The target is StdB_3, a protein from Salmonella enterica, and the sequence here may cover just one domain of it.

Target sequence: MLTEGAVGYRKIDASQGEQVLGHIRLADGASPPFGSLVVSGKTGRTAGMVGDDGLAYLTGLSGEDRRTLNVSWDGRVQCRLTLPETVTLSRGPLLLPCR

The binder is a nanobody, starting from this sequence: QVQLQESGGGLVQAGGSLRLSCAASGRVLFPFAFGWFRQAPGKEREFVTAINVFGRIANYADSVKGRFTISRDNAKNTAYLQMNSLKPEDTAVYYCAGRITPGTVTREGYDYWGQGTQVTVSS

Predicted starting complex, target first:
């Protein structure tokens, strides 16, 4: 007898990707404005939004999304960041330089 | 994958205080939001409050407003519930829950749950 409802299995949706928590920093050490968007340069998908002190919770990241993330405010892309290949084991927020 | 561990529960006299903690551990995974729920014997689980990574806090349940305060420490991946002016009606098992999907912080959408910690408030 099978009780599917109690254990309910679903494969992890590939579109979920990785999650990254980090502080985005501009070349001069400042943070992007509150409300700046972080968008995949490849897919155009919004990965997250910048809060206070440059804090961003970035989700839905997969392979190519990691290479180019555009950070936008005032209606235009202001800088870009690339996630390190081996960042998945960090315990705290990462430092994410944006150029 | 994510494990949530509550601590800080126990027995306290009415008018007292307790501070609950909820630490997320296991894999490197940061809940977008931590939520606190409680369940008294014979009652349905009640949403108490929640906090997201940005410090935005959901409305407190009316029964605890002004007495309970939620906070979180992103560096430690831990949420806290400071409970002041405790009443016998606050007696319950308190559960921490974690939500991965971003969005408005509400009572729904929690993906991971702790095993709960008993809080007993005696008169």
């Amino acid at each position: 007898m099978l009780t599917e409802g109690a254990v309910g299995y679903r494969k992890i949706d590939a579109s979920q990707g990785e999650q990254v928590l980090g502080h985005i920093r501009l070349a001069d050490g400042a943070s992007p404005p509150f409300g700046s968007l972080v968008v995949s340069g490849k897919t155009g998908r919004t990965a997250g939004m910048v809060g206070d002190d440059g804090l961003a919770y970035l989700t839905g990241l997969s392979g190519e999304d990691r290479r180019t993330l555009n950070v936008s405010w005032d209606g235009r892309v202001q800088c870009r960041l690339t996630l390190p290949e081996t960042v998945t084991l960090s315990r705290g927020p990462l430092l994410l330089p944006c150029r | 994958q994510v494990q949530l561990q509550e601590s800080g529960g126990g027995l306290v006299q009415a008018g007292g205080s307790l501070r609950l903690s909820c630490a997320a551990s296991g894999r490197v995974l940061f809940p977008f939001a931590f939520g606190w729920f409680r369940q008294a014997p014979g009652k349905e689980r009640e949403f108490v409050t929640a906090i997201n990574v940005f410090g935005r806090i959901a409305n407190y349940a009316d029964s605890v407003k002004g007495r309970f305060t939620i906070s979180r420490d992103n560096a430690k991946n831990t949420a806290y519930l400071q409970m002041n002016s405790l009443k016998p009606e606050d007696t319950a098992v308190y559960y921490c829950a974690g939500r991965i999907t971003p969005g408005t912080v509400t009572r729904e959408g929690y993906d991971y749950w702790g095993q709960g910690t008993q809080v007993t408030v005696s008169s």

Both chains are numbered sequentially, without an antibody numbering scheme. The site on the target includes strand residues L21, M49, G51 and L55 to Y57, with loop residues such as Q19, T59, R91 and G92. Every structure and binding effect described here is computed, and none is measured. Each mutant is built on the running best and compared with it, beginning with the starting design.

## Mutant 1: positions 30 and 32

What happens when CDR1 takes F to I at position 30 and F to N at position 32?

Result: The pair is predicted to be severely damaging. The binder's F30 packs against target L21, R91 and G92 while its backbone hydrogen-bonds to Y57, and F32 rests on Y57. Without these rings, no reliable pose emerges. The smaller side chains may cover this surface poorly, though either swap could be responsible.

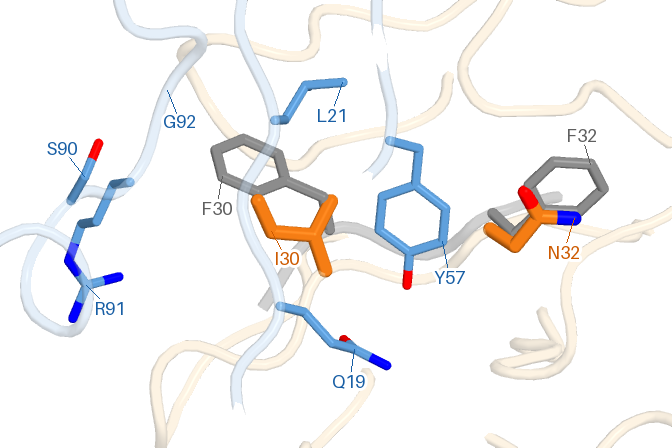
F to I at position 30 and F to N at position 32 near target L21, Y57 and R91, with old side chains gray, new ones orange and target residues blue. The close-ups each come from a single predicted structure, whose polar contacts are dashed; only those that persist from model to model count as bonds in the text.

## Mutant 2: positions 29 and 54

How does the binder fare with L to G at position 29 in CDR1 and F to W at position 54 in CDR2?

Result: Affinity is expected to fall sharply, and the binder cannot be placed with confidence. Its L29 lies against target Q19, and F54 against G51 and L55. Glycine may loosen the loop, or tryptophan may be too bulky for that patch.

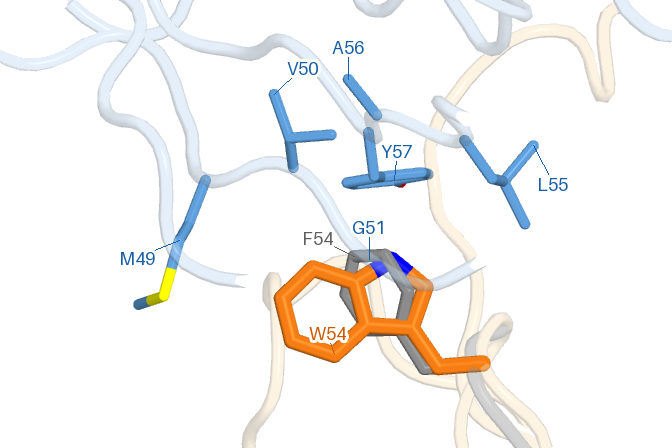
F to W at position 54, with target M49, G51, L55 and Y57.

## Mutant 3: positions 30 and 54

What follows from F to Y at both position 30 and position 54?

Result: This mutant outperforms in silico and becomes the running best. The binder's Y30 keeps the contact with target L21 and the backbone bond to Y57, trading its packing on R91 and G92 for a hydrogen bond to the G92 backbone. Y54 still covers target G51 and L55, now also packs on A56 and Y57, and hydrogen-bonds to the backbones of M49 and Y57. The binder's L29 moves from target Q19 to L89.

Tyrosine keeps the ring and adds a hydroxyl, which plausibly suits a surface with exposed backbone, although the two contributions cannot be separated.

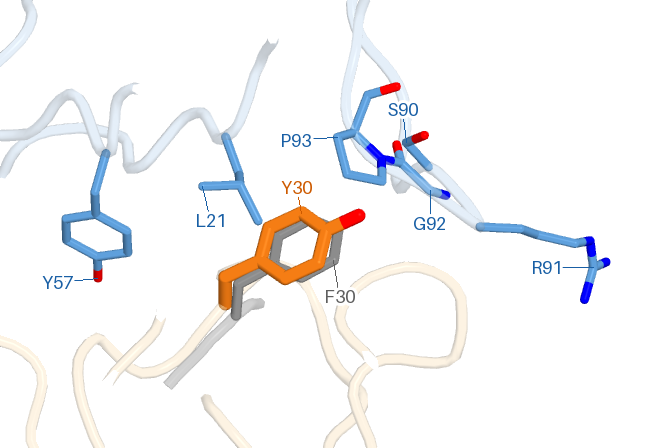
F to Y at position 30, with target L21, Y57, R91 and G92.

## Mutant 4: positions 28, 32 and 100

What is the effect of V to F at position 28, F to M at position 32 and, in CDR3, I to Q at position 100?

Result: Together they are predicted to diminish binding greatly, leaving no credible pose. The binder's V28 only grazes target Q19, but F32 packs on Y57 and the I100 backbone bonds to it. Flexible methionine and polar glutamine may unsettle the hold on that tyrosine.

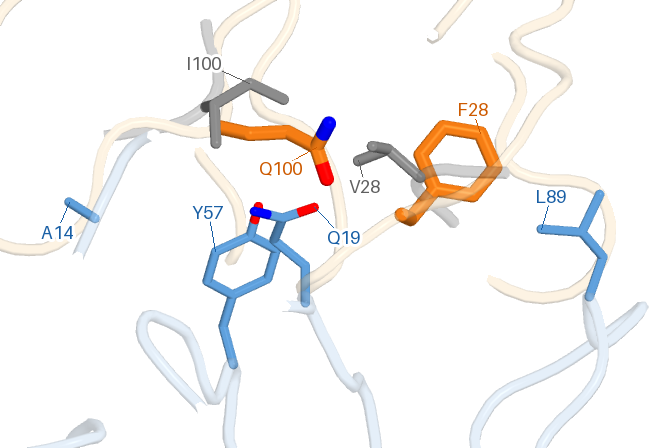
I to Q at position 100 and V to F at position 28, with target Q19, Y57 and L89.

## Mutant 5: positions 27, 32 and 100

What about R to E at position 27, F to N at position 32 and I to V at position 100?

Result: The mutant underperforms badly in silico, and its placement is uncertain. The binder's R27 merely brushes target L89, and valine can still offer the backbone bond that I100 makes to target Y57. Losing the F32 ring is therefore a reasonable suspect, though unproven.

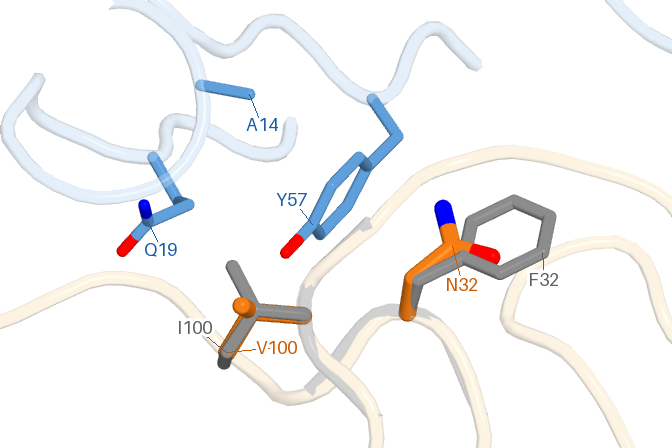
I to V at position 100 and F to N at position 32, with target A14, Q19 and Y57.

## Mutant 6: positions 26 and 54

How do G to Y at position 26 and Y to N at position 54 affect the design?

Result: A large drop in affinity is expected, with no dependable pose. Asparagine can form hydrogen bonds, but probably lacks the reach and flat face with which the binder's Y54 spans target M49, G51 and L55 to Y57. The binder's G26 hardly meets target L89, yet replacing a glycine could also strain CDR1.

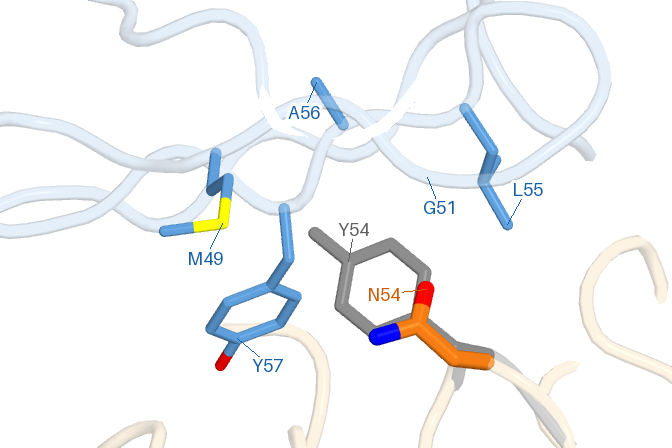
Y to N at position 54, with target M49, G51, L55 and Y57.

## Mutant 7: positions 27, 31 and 54

What comes of R to Y at position 27, P to K at position 31 and Y to F at position 54?

Result: The combination is predicted to be highly damaging, and no convincing complex forms. The binder's R27 and P31 only skim target L89 and Y57, respectively. Phenylalanine lacks the hydroxyl that Y54 offers the target backbone, but the starting design holds a pose with F54, so the CDR1 swaps may well contribute.

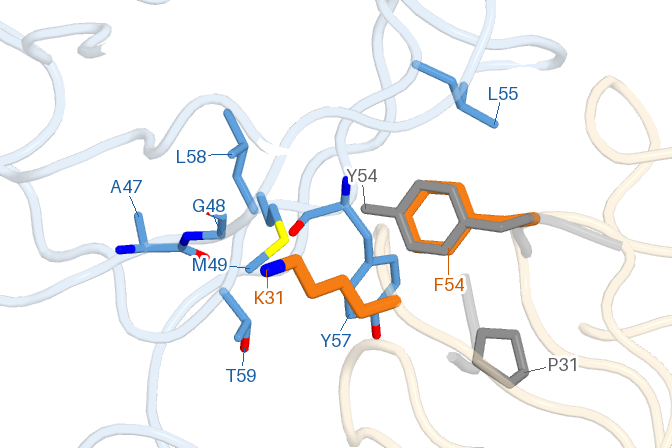
Y to F at position 54 and P to K at position 31, with target M49, L55 and Y57.

## Mutant 8: positions 27 and 28

Where do R to I at position 27 and V to H at position 28 lead?

Result: They are expected to reduce affinity steeply, and the pose becomes unreliable. The binder's R27 and V28 make only glancing contact with target L89 and Q19, so lost contacts do not explain this outcome.

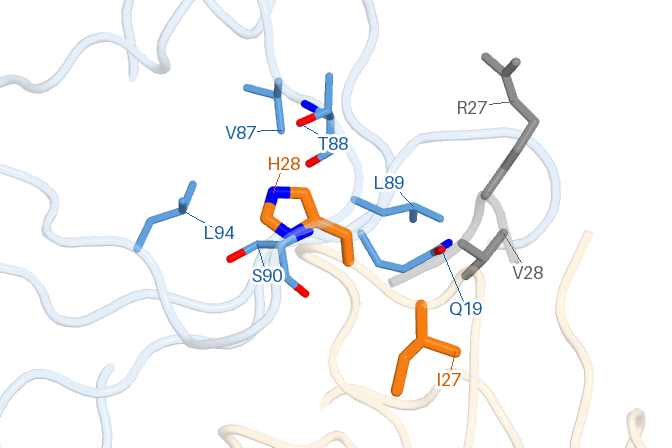
V to H at position 28 and R to I at position 27, with target Q19, T88 and L89.

## Mutant 9: positions 29, 30 and 31

How does CDR1 respond to L to K at position 29, Y to H at position 30 and P to Y at position 31?

Result: The trio is predicted to boost binding, and all three swaps carry forward. The binder's H30 gives up the hydrogen bond to target G92, but packs on Q19, L21, Y57 and R91 and keeps the backbone bond to Y57. K29 leaves target L89 to lie against R91, despite their like charges, while Y31, like the proline, scarcely reaches Y57. In the binder's framework, N77 gains a hydrogen bond to the target's R91 backbone.

A compact, polar ring may suit this partly polar patch, but no single swap can take the credit.

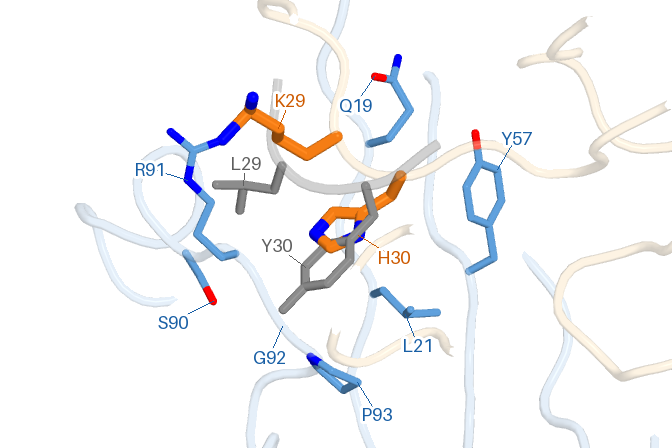
Y to H at position 30 and L to K at position 29, with target Q19, L21, Y57 and R91.

## Mutant 10: positions 58, 100 and 101

What do A to T at position 58 in CDR2, I to L at position 100 and T to E at position 101 bring?

Result: They are predicted to be advantageous, making this the running best. The binder's L100 keeps the packing on target Q19 and the backbone bond to Y57, but loses A14. Binder positions 58 and 101 have no lasting target contact before or after, and H30 stops packing on target Y57. These contacts do not account for the gain.

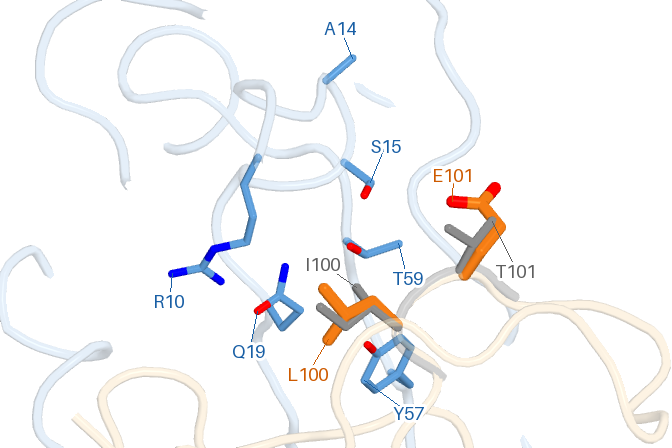
I to L at position 100 and T to E at position 101, with target A14, Q19 and Y57.

## Mutant 11: positions 29 and 111

What changes with K to A at position 29 and, in CDR3, D to Y at position 111?

Result: This mutant underperforms in silico, and its pose shifts. The binder's K29 by now only brushes target S90 and R91, and A29 just grazes R91. D111 sits near the target's similarly negative D13, whereas Y111 faintly touches target Y9. Removing a likely repulsion evidently does not ensure a gain, perhaps because the binder settles differently.

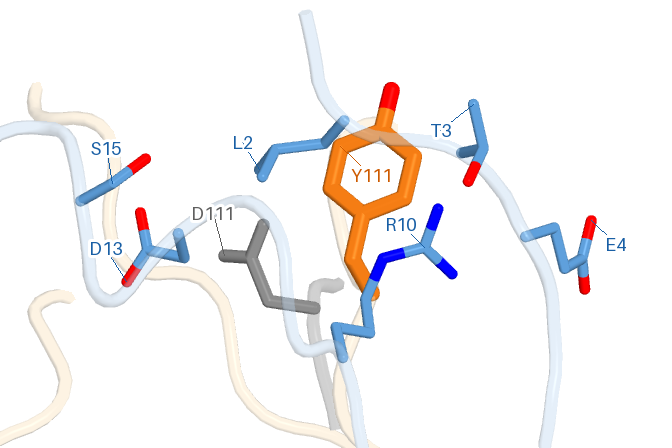
D to Y at position 111, with target R10, D13 and S15.

## Mutant 12: positions 32, 54 and 112

What is the outcome of F to Y at position 32, Y to N at position 54 and Y to S at position 112 in CDR3?

Result: Predicted binding diminishes sharply, with no trustworthy pose. The binder's F32 now both packs on target Y57 and bonds to it through the backbone, while Y112 has no stable target contact. Since position 32 stays aromatic, losing the Y54 ring over target G51 and L55 is a plausible cause, though the new hydroxyl at 32 may also fit poorly.

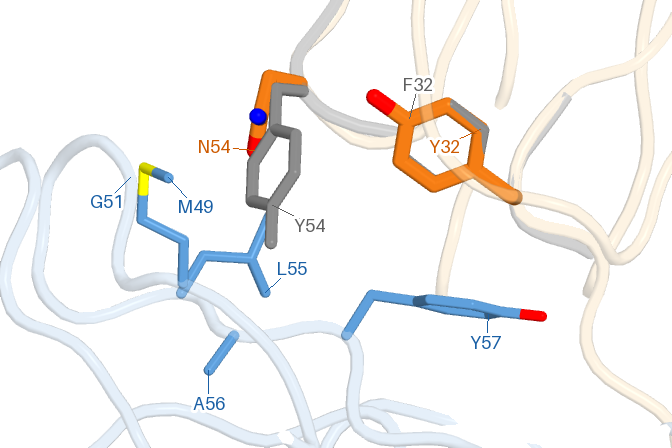
Y to N at position 54 and F to Y at position 32, with target G51, L55 and Y57.

## Mutant 13: positions 32, 54 and 112

How do F to T at position 32, Y to R at position 54 and Y to R at position 112 compare?

Result: These are expected to reduce affinity drastically, and the binder finds no clear placement. Threonine offers target Y57 much less surface than F32 does. Arginine at 54 puts a flexible, charged chain where a ring covers target G51 and L55, probably a poor match for that nonpolar patch.

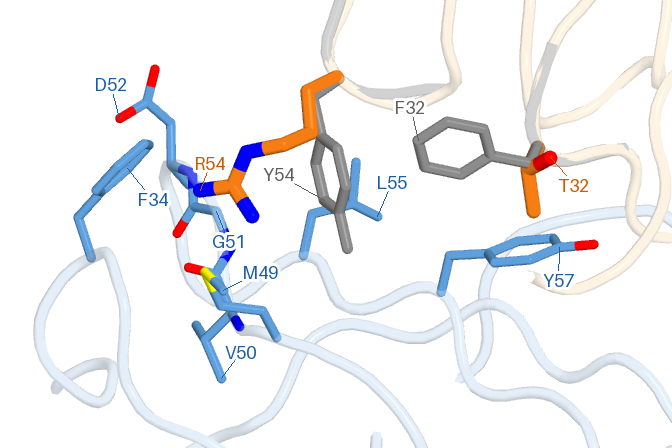
Y to R at position 54 and F to T at position 32, with target M49, G51, L55 and Y57.

## Mutant 14: positions 30, 32 and 100

What happens with H to M at position 30, F to G at position 32 and L to W at position 100?

Result: The mutant falls far behind in silico, without a settled pose. All three original residues bond to target Y57 through their backbones. The swaps remove the rings against target L21 and Y57 and add bulk beside Q19, any of which might pull those bonds out of alignment.

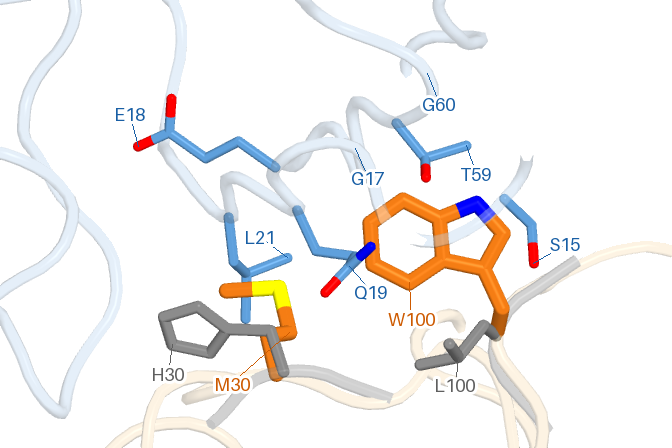
H to M at position 30 and L to W at position 100, with target Q19, L21 and T59.

## Mutant 15: positions 27, 31 and 32

What results from R to P at position 27, Y to K at position 31 and F to Q at position 32?

Result: Heavy damage to binding is predicted, and the pose is left in doubt. The binder's R27 has no steady contact and Y31 only skims target Y57, so the clearest loss is the F32 ring on Y57. Proline could also distort the loop.

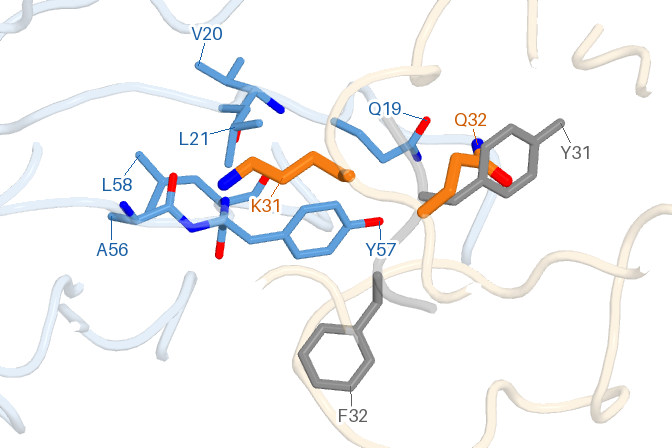
F to Q at position 32 and Y to K at position 31, with target Q19, L21 and Y57.

## Mutant 16: positions 30, 31 and 54

How does the design take H to I at position 30, Y to F at position 31 and Y to S at position 54?

Result: Affinity is expected to drop greatly, with no well-defined complex. The swap at 31 is conservative and peripheral. More likely, isoleucine fits target L21 and G92 less well than H30, or serine is too short to replace Y54 against M49, G51 and L55.

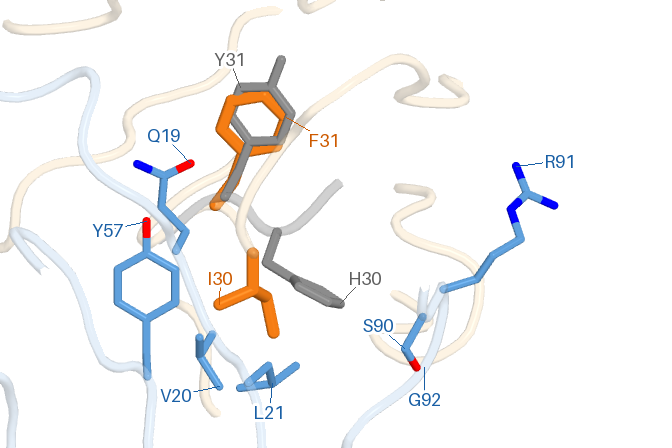
H to I at position 30 and Y to F at position 31, with target L21, Y57 and G92.

## What the target wants

The overall best is mutant 10, which differs from the start by K29, H30, Y31, Y54, T58, L100 and E101. It far outperforms the starting design in silico, although its predicted interface is only moderately confident.

Final sequence: QVQLQESGGGLVQAGGSLRLSCAASGRVKHYFAFGWFRQAPGKEREFVTAINVYGRITNYADSVKGRFTISRDNAKNTAYLQMNSLKPEDTAVYYCAGRLEPGTVTREGYDYWGQGTQVTVSS

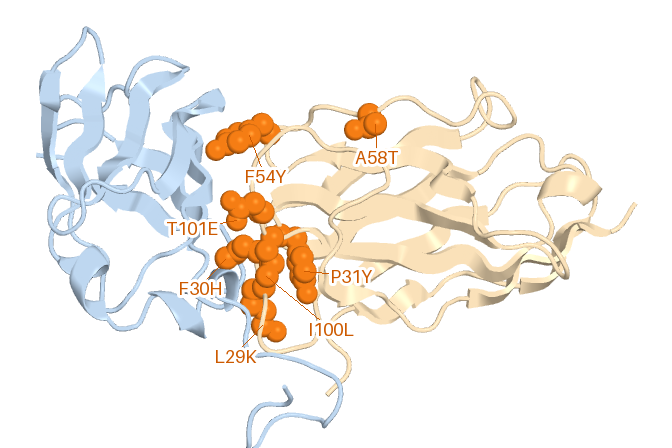
The whole final complex, with the target pale blue, the binder pale orange and side chains that differ from the start as orange spheres.

The predictions favor a binder that surrounds target Y57. The binder's H30, F32 and L100 bond to it through their backbones, while F32, V53 and P102 pack against it. Binder residues H30, V53 and N74 cover target L21, and N77 bonds to the R91 backbone.

The favored side chains are a ring at position 30, histidine in the best design, and phenylalanine at 32. Position 54 suits tyrosine, which packs on target G51 and L55 and bonds to the M49 and Y57 backbones. At 100, leucine or isoleucine fits beside target Q19.

The predictions argue against replacing F32, dropping the ring at 30, or putting small, charged or larger side chains at 54. Swaps at 26 to 28 also call for caution despite their few contacts. Because every mutant combines swaps, each of these preferences remains an inference.